Scientist: This site offers a binder a strand with backbone groups to pair with, beside a greasy patch bordered by charged residues. How do we cover the greasy part while satisfying the polar groups around it? The target is a UspA domain-containing protein from the Terrabacteria group, and the binder is an 83-residue minibinder.

The target sequence is MHVLVATDGTLDIDEAAKFAMALAGADGETTVATIVRIPRRLVQELRTQYGEQAGVTVDSDAEYVNSPSVDTTPPMGWPGDDKVIEQYLGNKRVEIARPVAEAIRALGGTVESIVREGEDVASDIISLCTEIDADVVVIGSHGHGAFQGLLGSTGAKLVRRSVVPVLVVR

The starting binder is MKEASLVFRNKGKLFQVDFKYDDKSFDMVVAIIKDVTSLHKEIRKGRIKISNKELYRKIMSIIRRISKKYGQPPPELSIFDAN

Colleague: In the starting model, the binder's first strand pairs with target V166, V168 and R170, while its second helix lies over target M1, L23 and P165. All structures and binding effects here are computed, with no experimental test behind them.

Scientist: What does S to P at position 5 do?

Colleague: It gives a large predicted loss. Binder S5, in the first strand, hydrogen-bonds to target V168 backbone to backbone, and also to target R170. Proline lacks an amide hydrogen and fits poorly in a strand, so it probably disrupts the pairing. The variant has no reliable modeled placement.

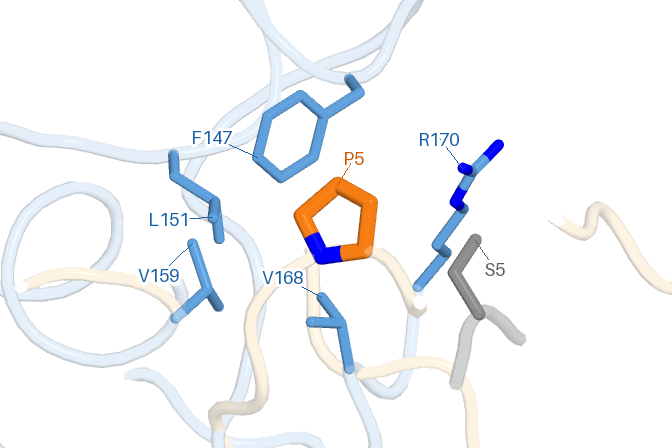
S to P at position 5, overlaid on the earlier design's pose near target V159, V168 and R170, with the old side chain gray, the new one orange and target residues blue. Only one of the repeated predictions is pictured each time, with dashes for its possible hydrogen bonds; some don't hold up in repeat predictions, and the text doesn't count them.

Scientist: How about L to F at position 6 with S to N at position 38?

Colleague: That variant is predicted to bind much worse. On the first strand, L6 touches target P165 and L167, whereas F6 keeps only L167. Position 38, in the first helix, goes from grazing target Q148 to no stable contact. The binder shifts, and its K58 loses a salt bridge to target D135. The ring may be too bulky, but the swaps cannot be separated.

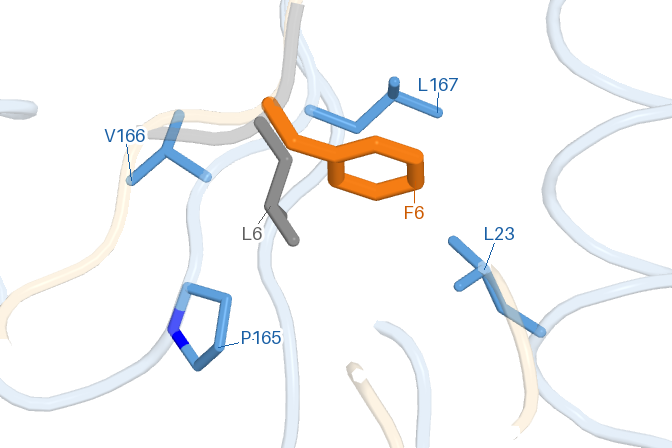
L to F at position 6, with target L23, P165, V166 and L167.

Scientist: And I to E at position 62?

Colleague: The predicted effect is strongly negative. I62, in the second helix, nestles among target M1, L23, V136 and P165. Glutamate holds none of them, and the binder moves. The likely cause is the cost of burying a charge on a nonpolar patch.

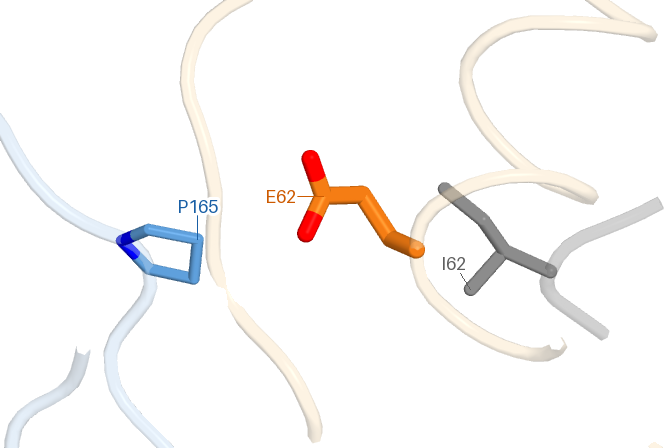
I to E at position 62, with the old binder overlaid on the new pose beside target P165.

Scientist: What happens with V to L at position 7 and I to S at position 66?

Colleague: Predicted affinity is far lower. On the first strand, L7 keeps valine's contact with target V159 and its backbone bond to V166, and adds F147. On the second helix, however, S66 gives up isoleucine's hold on target F19, L23 and L167, and the pose changes. I suspect that lost hydrophobic cover, though neither swap appears alone.

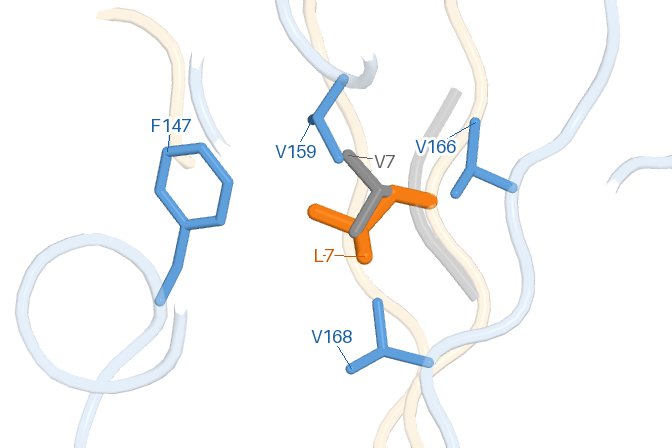
V to L at position 7, with target F147, V159, V166 and V168.

Scientist: What about E to D at position 3?

Colleague: It is predicted to be deleterious. Both residues pair their backbone with target R170 and lie against it, but only glutamate forms the salt bridge. Aspartate is one methylene shorter and apparently cannot reach from this end of the first strand.

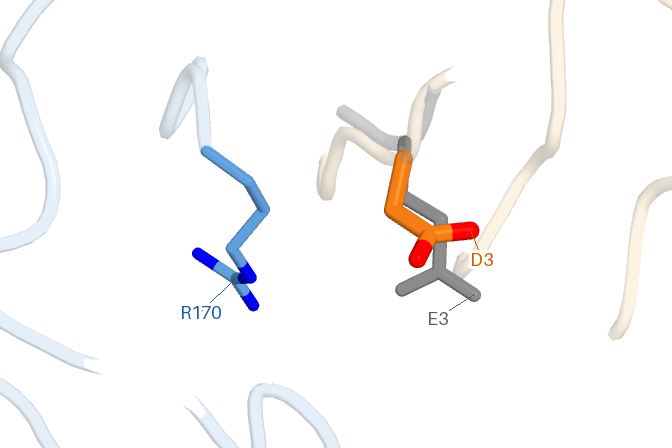
E to D at position 3, with target R170.

Scientist: How does K to G at position 58 fare?

Colleague: The variant is predicted to bind worse. From the second helix, K58 rests against target P165 and D135 and pairs with the aspartate's charge. Glycine loses these contacts, and may also loosen the helix.

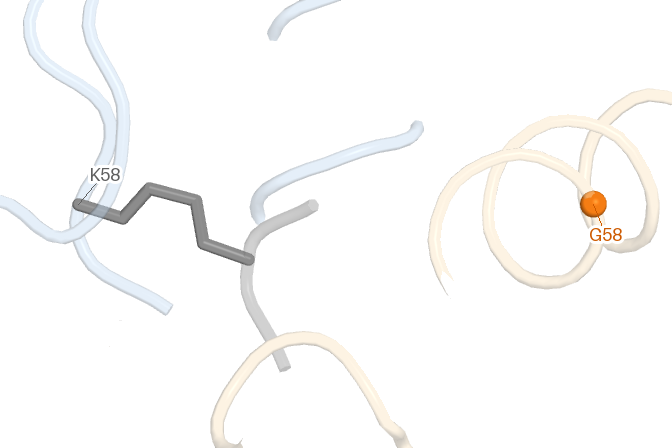
K to G at position 58, with the old binder overlaid on the new pose and no target residue near enough to draw.

Scientist: And L to Y at position 6?

Colleague: That is a predicted loss. Tyrosine still touches target P165 and L167, as leucine does, but binder K58 lets go of target D135 and P165. Both aromatic variants at position 6 lose those lysine contacts, which suggests that a ring here displaces the second helix.

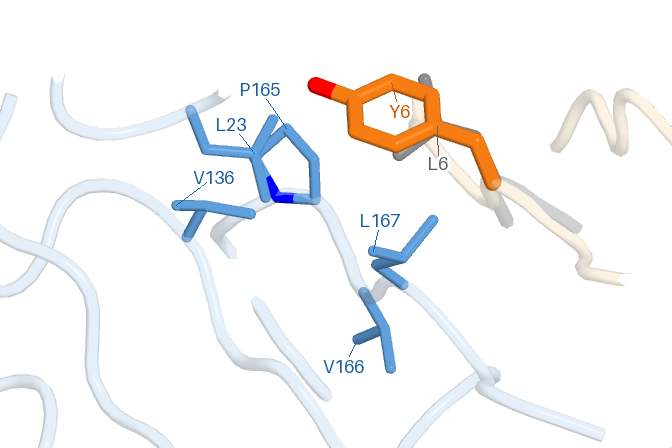
L to Y at position 6, with target L23, V136, P165 and L167.

Scientist: What comes of R to D at position 65?

Colleague: Predicted affinity drops. R65, on the second helix, leans against target M1 and L23 and hydrogen-bonds to the backbone of target L23 and A24. Aspartate makes no lasting contact, plausibly because it is short and cannot donate hydrogen bonds to carbonyls.

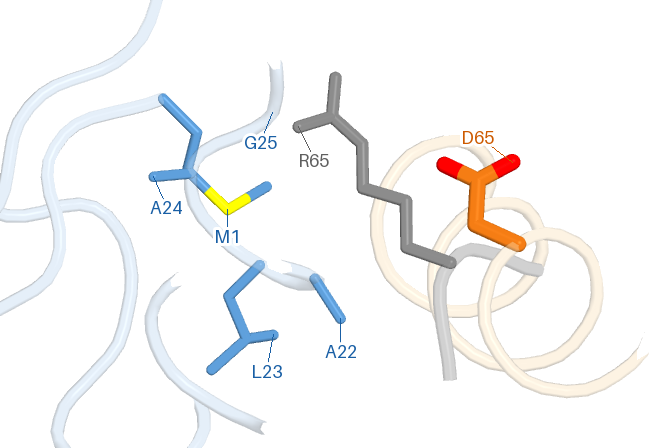
R to D at position 65, with target M1, A22, L23 and A24.

Scientist: Suppose we combine L to Y at position 14 with I to A at position 62?

Colleague: The pair is predicted to be strongly deleterious, and the model finds no dependable arrangement. L14, in the second strand, normally lies against target R160, and I62 fills the patch around target L23 and V136. Alanine would leave much of that patch bare, but tyrosine may share the blame.

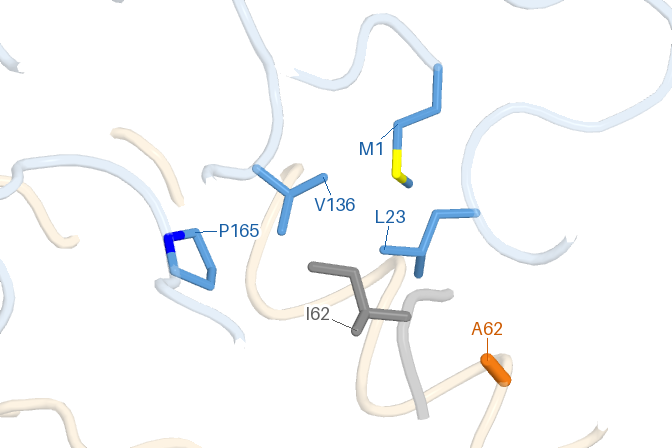
I to A at position 62, overlaid on the earlier design's pose with target M1, L23, V136 and P165.

Scientist: What does F to Y at position 8 give?

Colleague: A large predicted loss. Either ring on the first strand touches target P165, yet with tyrosine, binder K58 loses target D135 and binder I62 loses target M1. The hydroxyl may disturb how the second helix sits, though the contacts do not explain so large an effect.

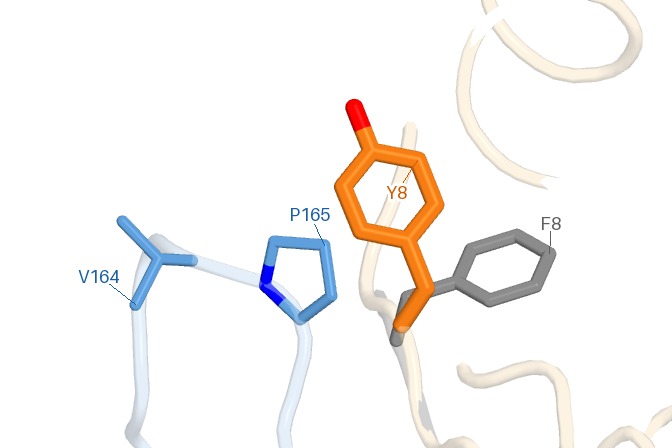
F to Y at position 8, with target V164 and P165.

Scientist: How about V to I at position 7 with A to N at position 82?

Colleague: This variant is predicted to bind better and becomes the current lead, with both swaps carried forward. I7 keeps the contacts with target V159 and V166, while loop position 82 has no stable contact before or after. Binder I33, V36 and I59 now reach target F147, R160 and P165, respectively, though binder T37 loses a hydrogen bond to R160. Isoleucine keeps valine's strand-friendly branching and adds a carbon, which may improve the fit, but neither swap can be credited alone.

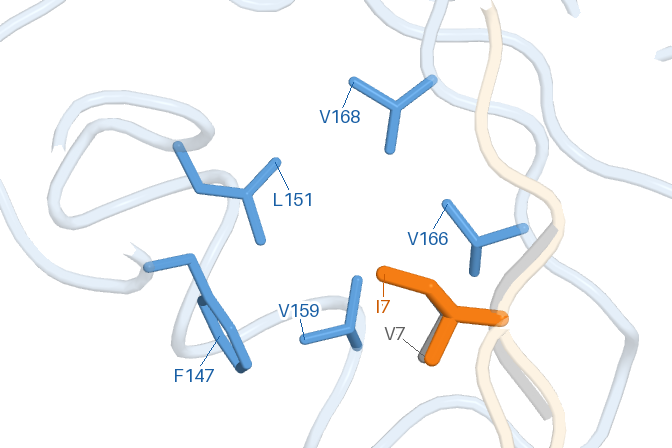
V to I at position 7, with target F147, V159, V166 and V168.

Scientist: On that lead, what does R to F at position 65 do?

Colleague: The predicted effect is sharply negative. Arginine touches target L23 and bonds to the backbone of L23 and A24, while phenylalanine finds no steady partner. The lead's new contacts through binder I33, V36 and I59 also disappear. As with aspartate, the missing hydrogen-bond donor is a likely reason.

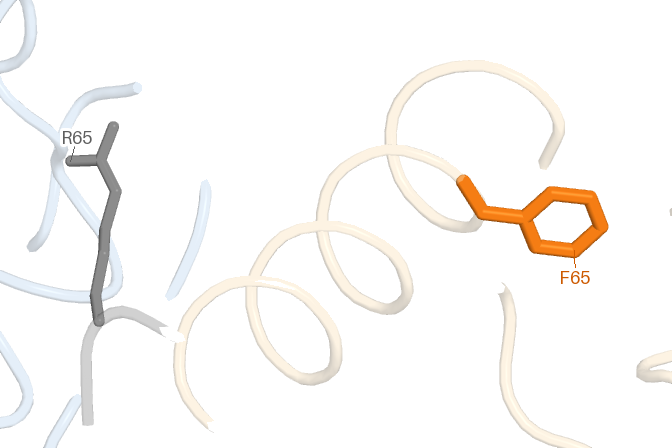
R to F at position 65, with the old binder overlaid on the new pose and no target residue near enough to draw.

Scientist: And I to T at position 7 together with R to F at position 65?

Colleague: Predicted affinity is much lower than the current lead's. T7 retains isoleucine's contacts and adds a hydrogen bond to the backbone of target V166. In a shifted pose, F65 touches target A22 and L23 but lacks arginine's hydrogen bonds. F65 alone already gives a large predicted loss, so we can say only that threonine does not rescue it.

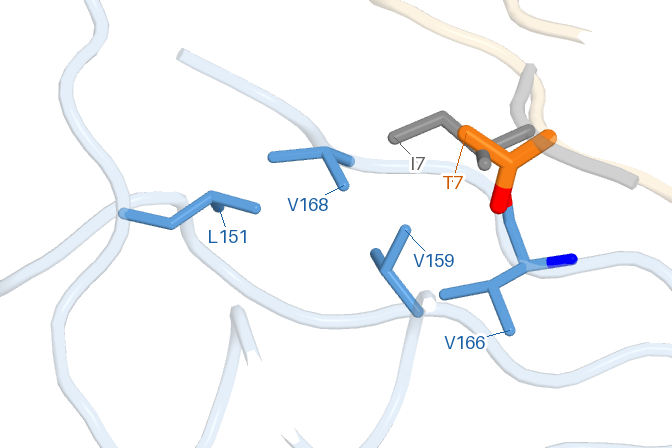
I to T at position 7, with target L151, V159, V166 and V168.

Scientist: What about L to V at position 39 and L to S at position 55?

Colleague: Together they are predicted to be deleterious. In the first helix, L39 spans target A146, F147 and Q148, whereas valine reaches only Q148. In the second, serine loses leucine's faint contact with target P165. Both swaps remove nonpolar bulk and could unsettle the helices, so either may be responsible.

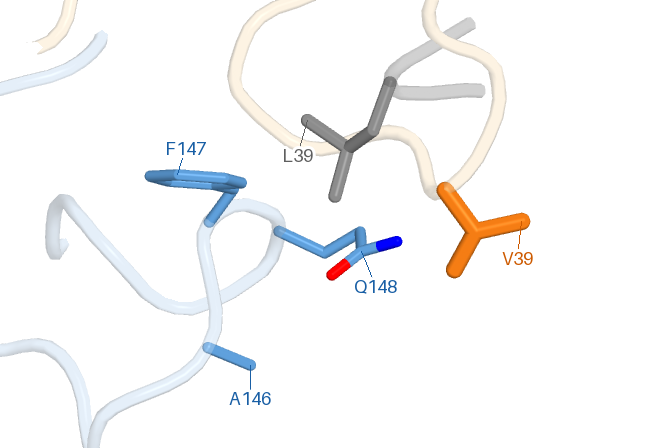
L to V at position 39, with target A146, F147 and Q148.

Scientist: How does S to Y at position 5 turn out?

Colleague: It is predicted to be beneficial, and this variant becomes the current lead. Tyrosine preserves the backbone bond to target V168 and lays its side chain against V168 and R170. A broad ring suits both valine and arginine's flat face, which may explain the predicted gain. The pose also shifts, with binder R9 moving from target R160 to R161 and binder D23 forming a salt bridge with target K18. The first helix now covers the patch around target M1 and P165.

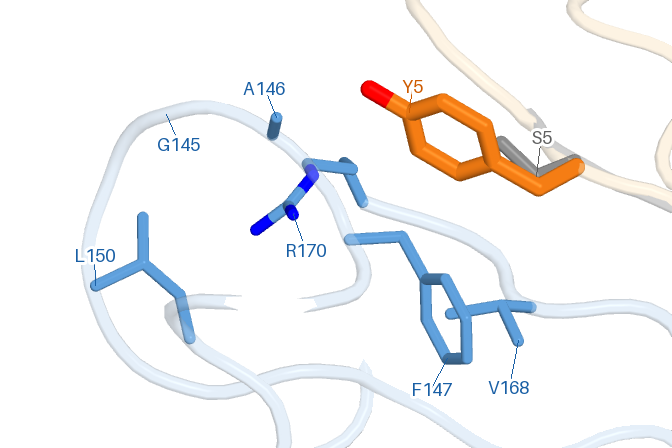
S to Y at position 5, with target F147, L150, V168 and R170.

Scientist: What of F to L at position 8 with T to V at position 37?

Colleague: The combination is predicted to be neutral, so the lead stays. Leucine touches target P165 as phenylalanine does. In the first helix, V37 keeps threonine's contacts with target M1, D135 and P165 and adds V136. Binder R44 and K45 gain salt bridges to target D135 and D133, perhaps too exposed to water to add much.

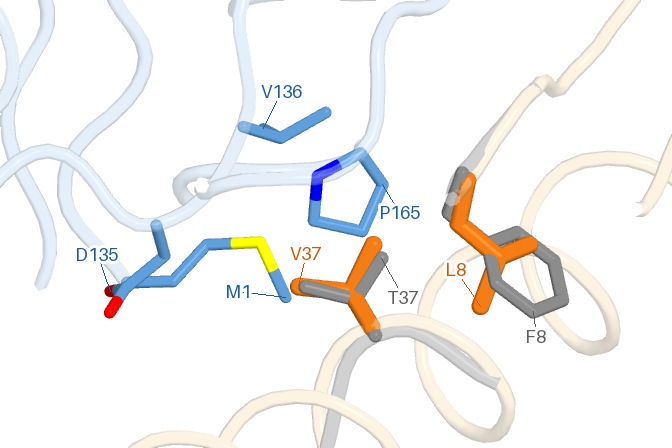
T to V at position 37 and F to L at position 8, with target M1, D135, V136 and P165.

Scientist: And I to M at position 7 with H to W at position 40?

Colleague: Predicted affinity is about the same, and neither swap is kept. Methionine keeps isoleucine's contacts and extends to target L150 and V168. Tryptophan, in the first helix, adds target V163 to histidine's V164 and P165. Meanwhile, binder R9 loses its hydrogen bonds to the backbone of target R161 and S162, which may offset the extra packing.

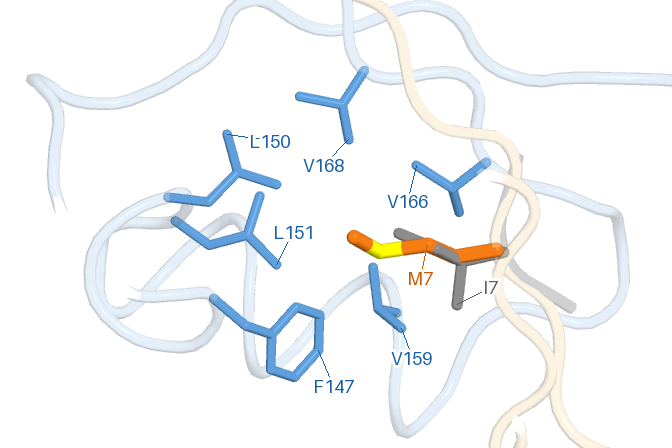
I to M at position 7, with target F147, L150, V159 and V168.

Scientist: What does H to T at position 40 do?

Colleague: There is essentially no predicted change, so the lead stands. The smaller threonine keeps target P165 but loses V164, while binder N82 gains a hydrogen bond to target R160. Taken with the tryptophan variant, this suggests that size matters little at position 40.

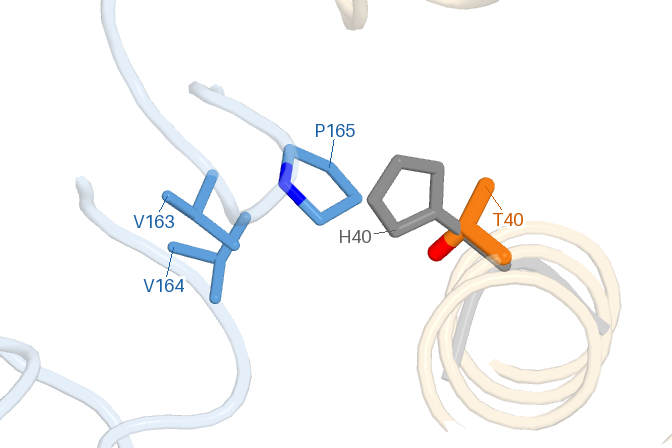
H to T at position 40, with target V163, V164 and P165.

Scientist: Which design is best overall?

Colleague: The one with S to Y at position 5, V to I at position 7 and A to N at position 82. It is predicted to bind far better than the start, and its interface is modeled with confidence.

Its sequence is MKEAYLIFRNKGKLFQVDFKYDDKSFDMVVAIIKDVTSLHKEIRKGRIKISNKELYRKIMSIIRRISKKYGQPPPELSIFDNN

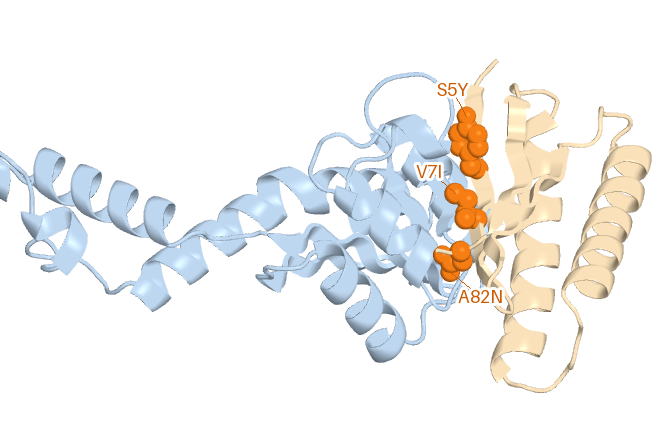
The whole final complex, with the target pale blue, the binder pale orange and the side chains that differ from the start as orange spheres.

Scientist: So what does this target want from a binder?

Colleague: The predictions favor a strand that pairs with target V166, V168 and R170. Along it, they favor glutamate at binder position 3 to reach R170, tyrosine at 5 to cover V168 and R170, leucine at 6 against P165 and L167, an aliphatic residue such as isoleucine at 7 against V159, and a nonpolar one at 8 against P165.

They also favor a helix over target M1, F19, L23 and P165, with hydrophobic side chains in the middle and long basic ones at the rim, facing D135 and backbone carbonyls. Binder I62, I66, K58 and R65 play those roles at the start, while F26, V30, I33, K34 and K41 do so in the final model.

The predictions argue against proline in the pairing strand, a shorter acid at 3, aromatic rings at 6 and tyrosine at 8. They also disfavor putting an acid on the greasy patch or removing the basic residues at its rim, and extra contacts alone do not guarantee a predicted gain.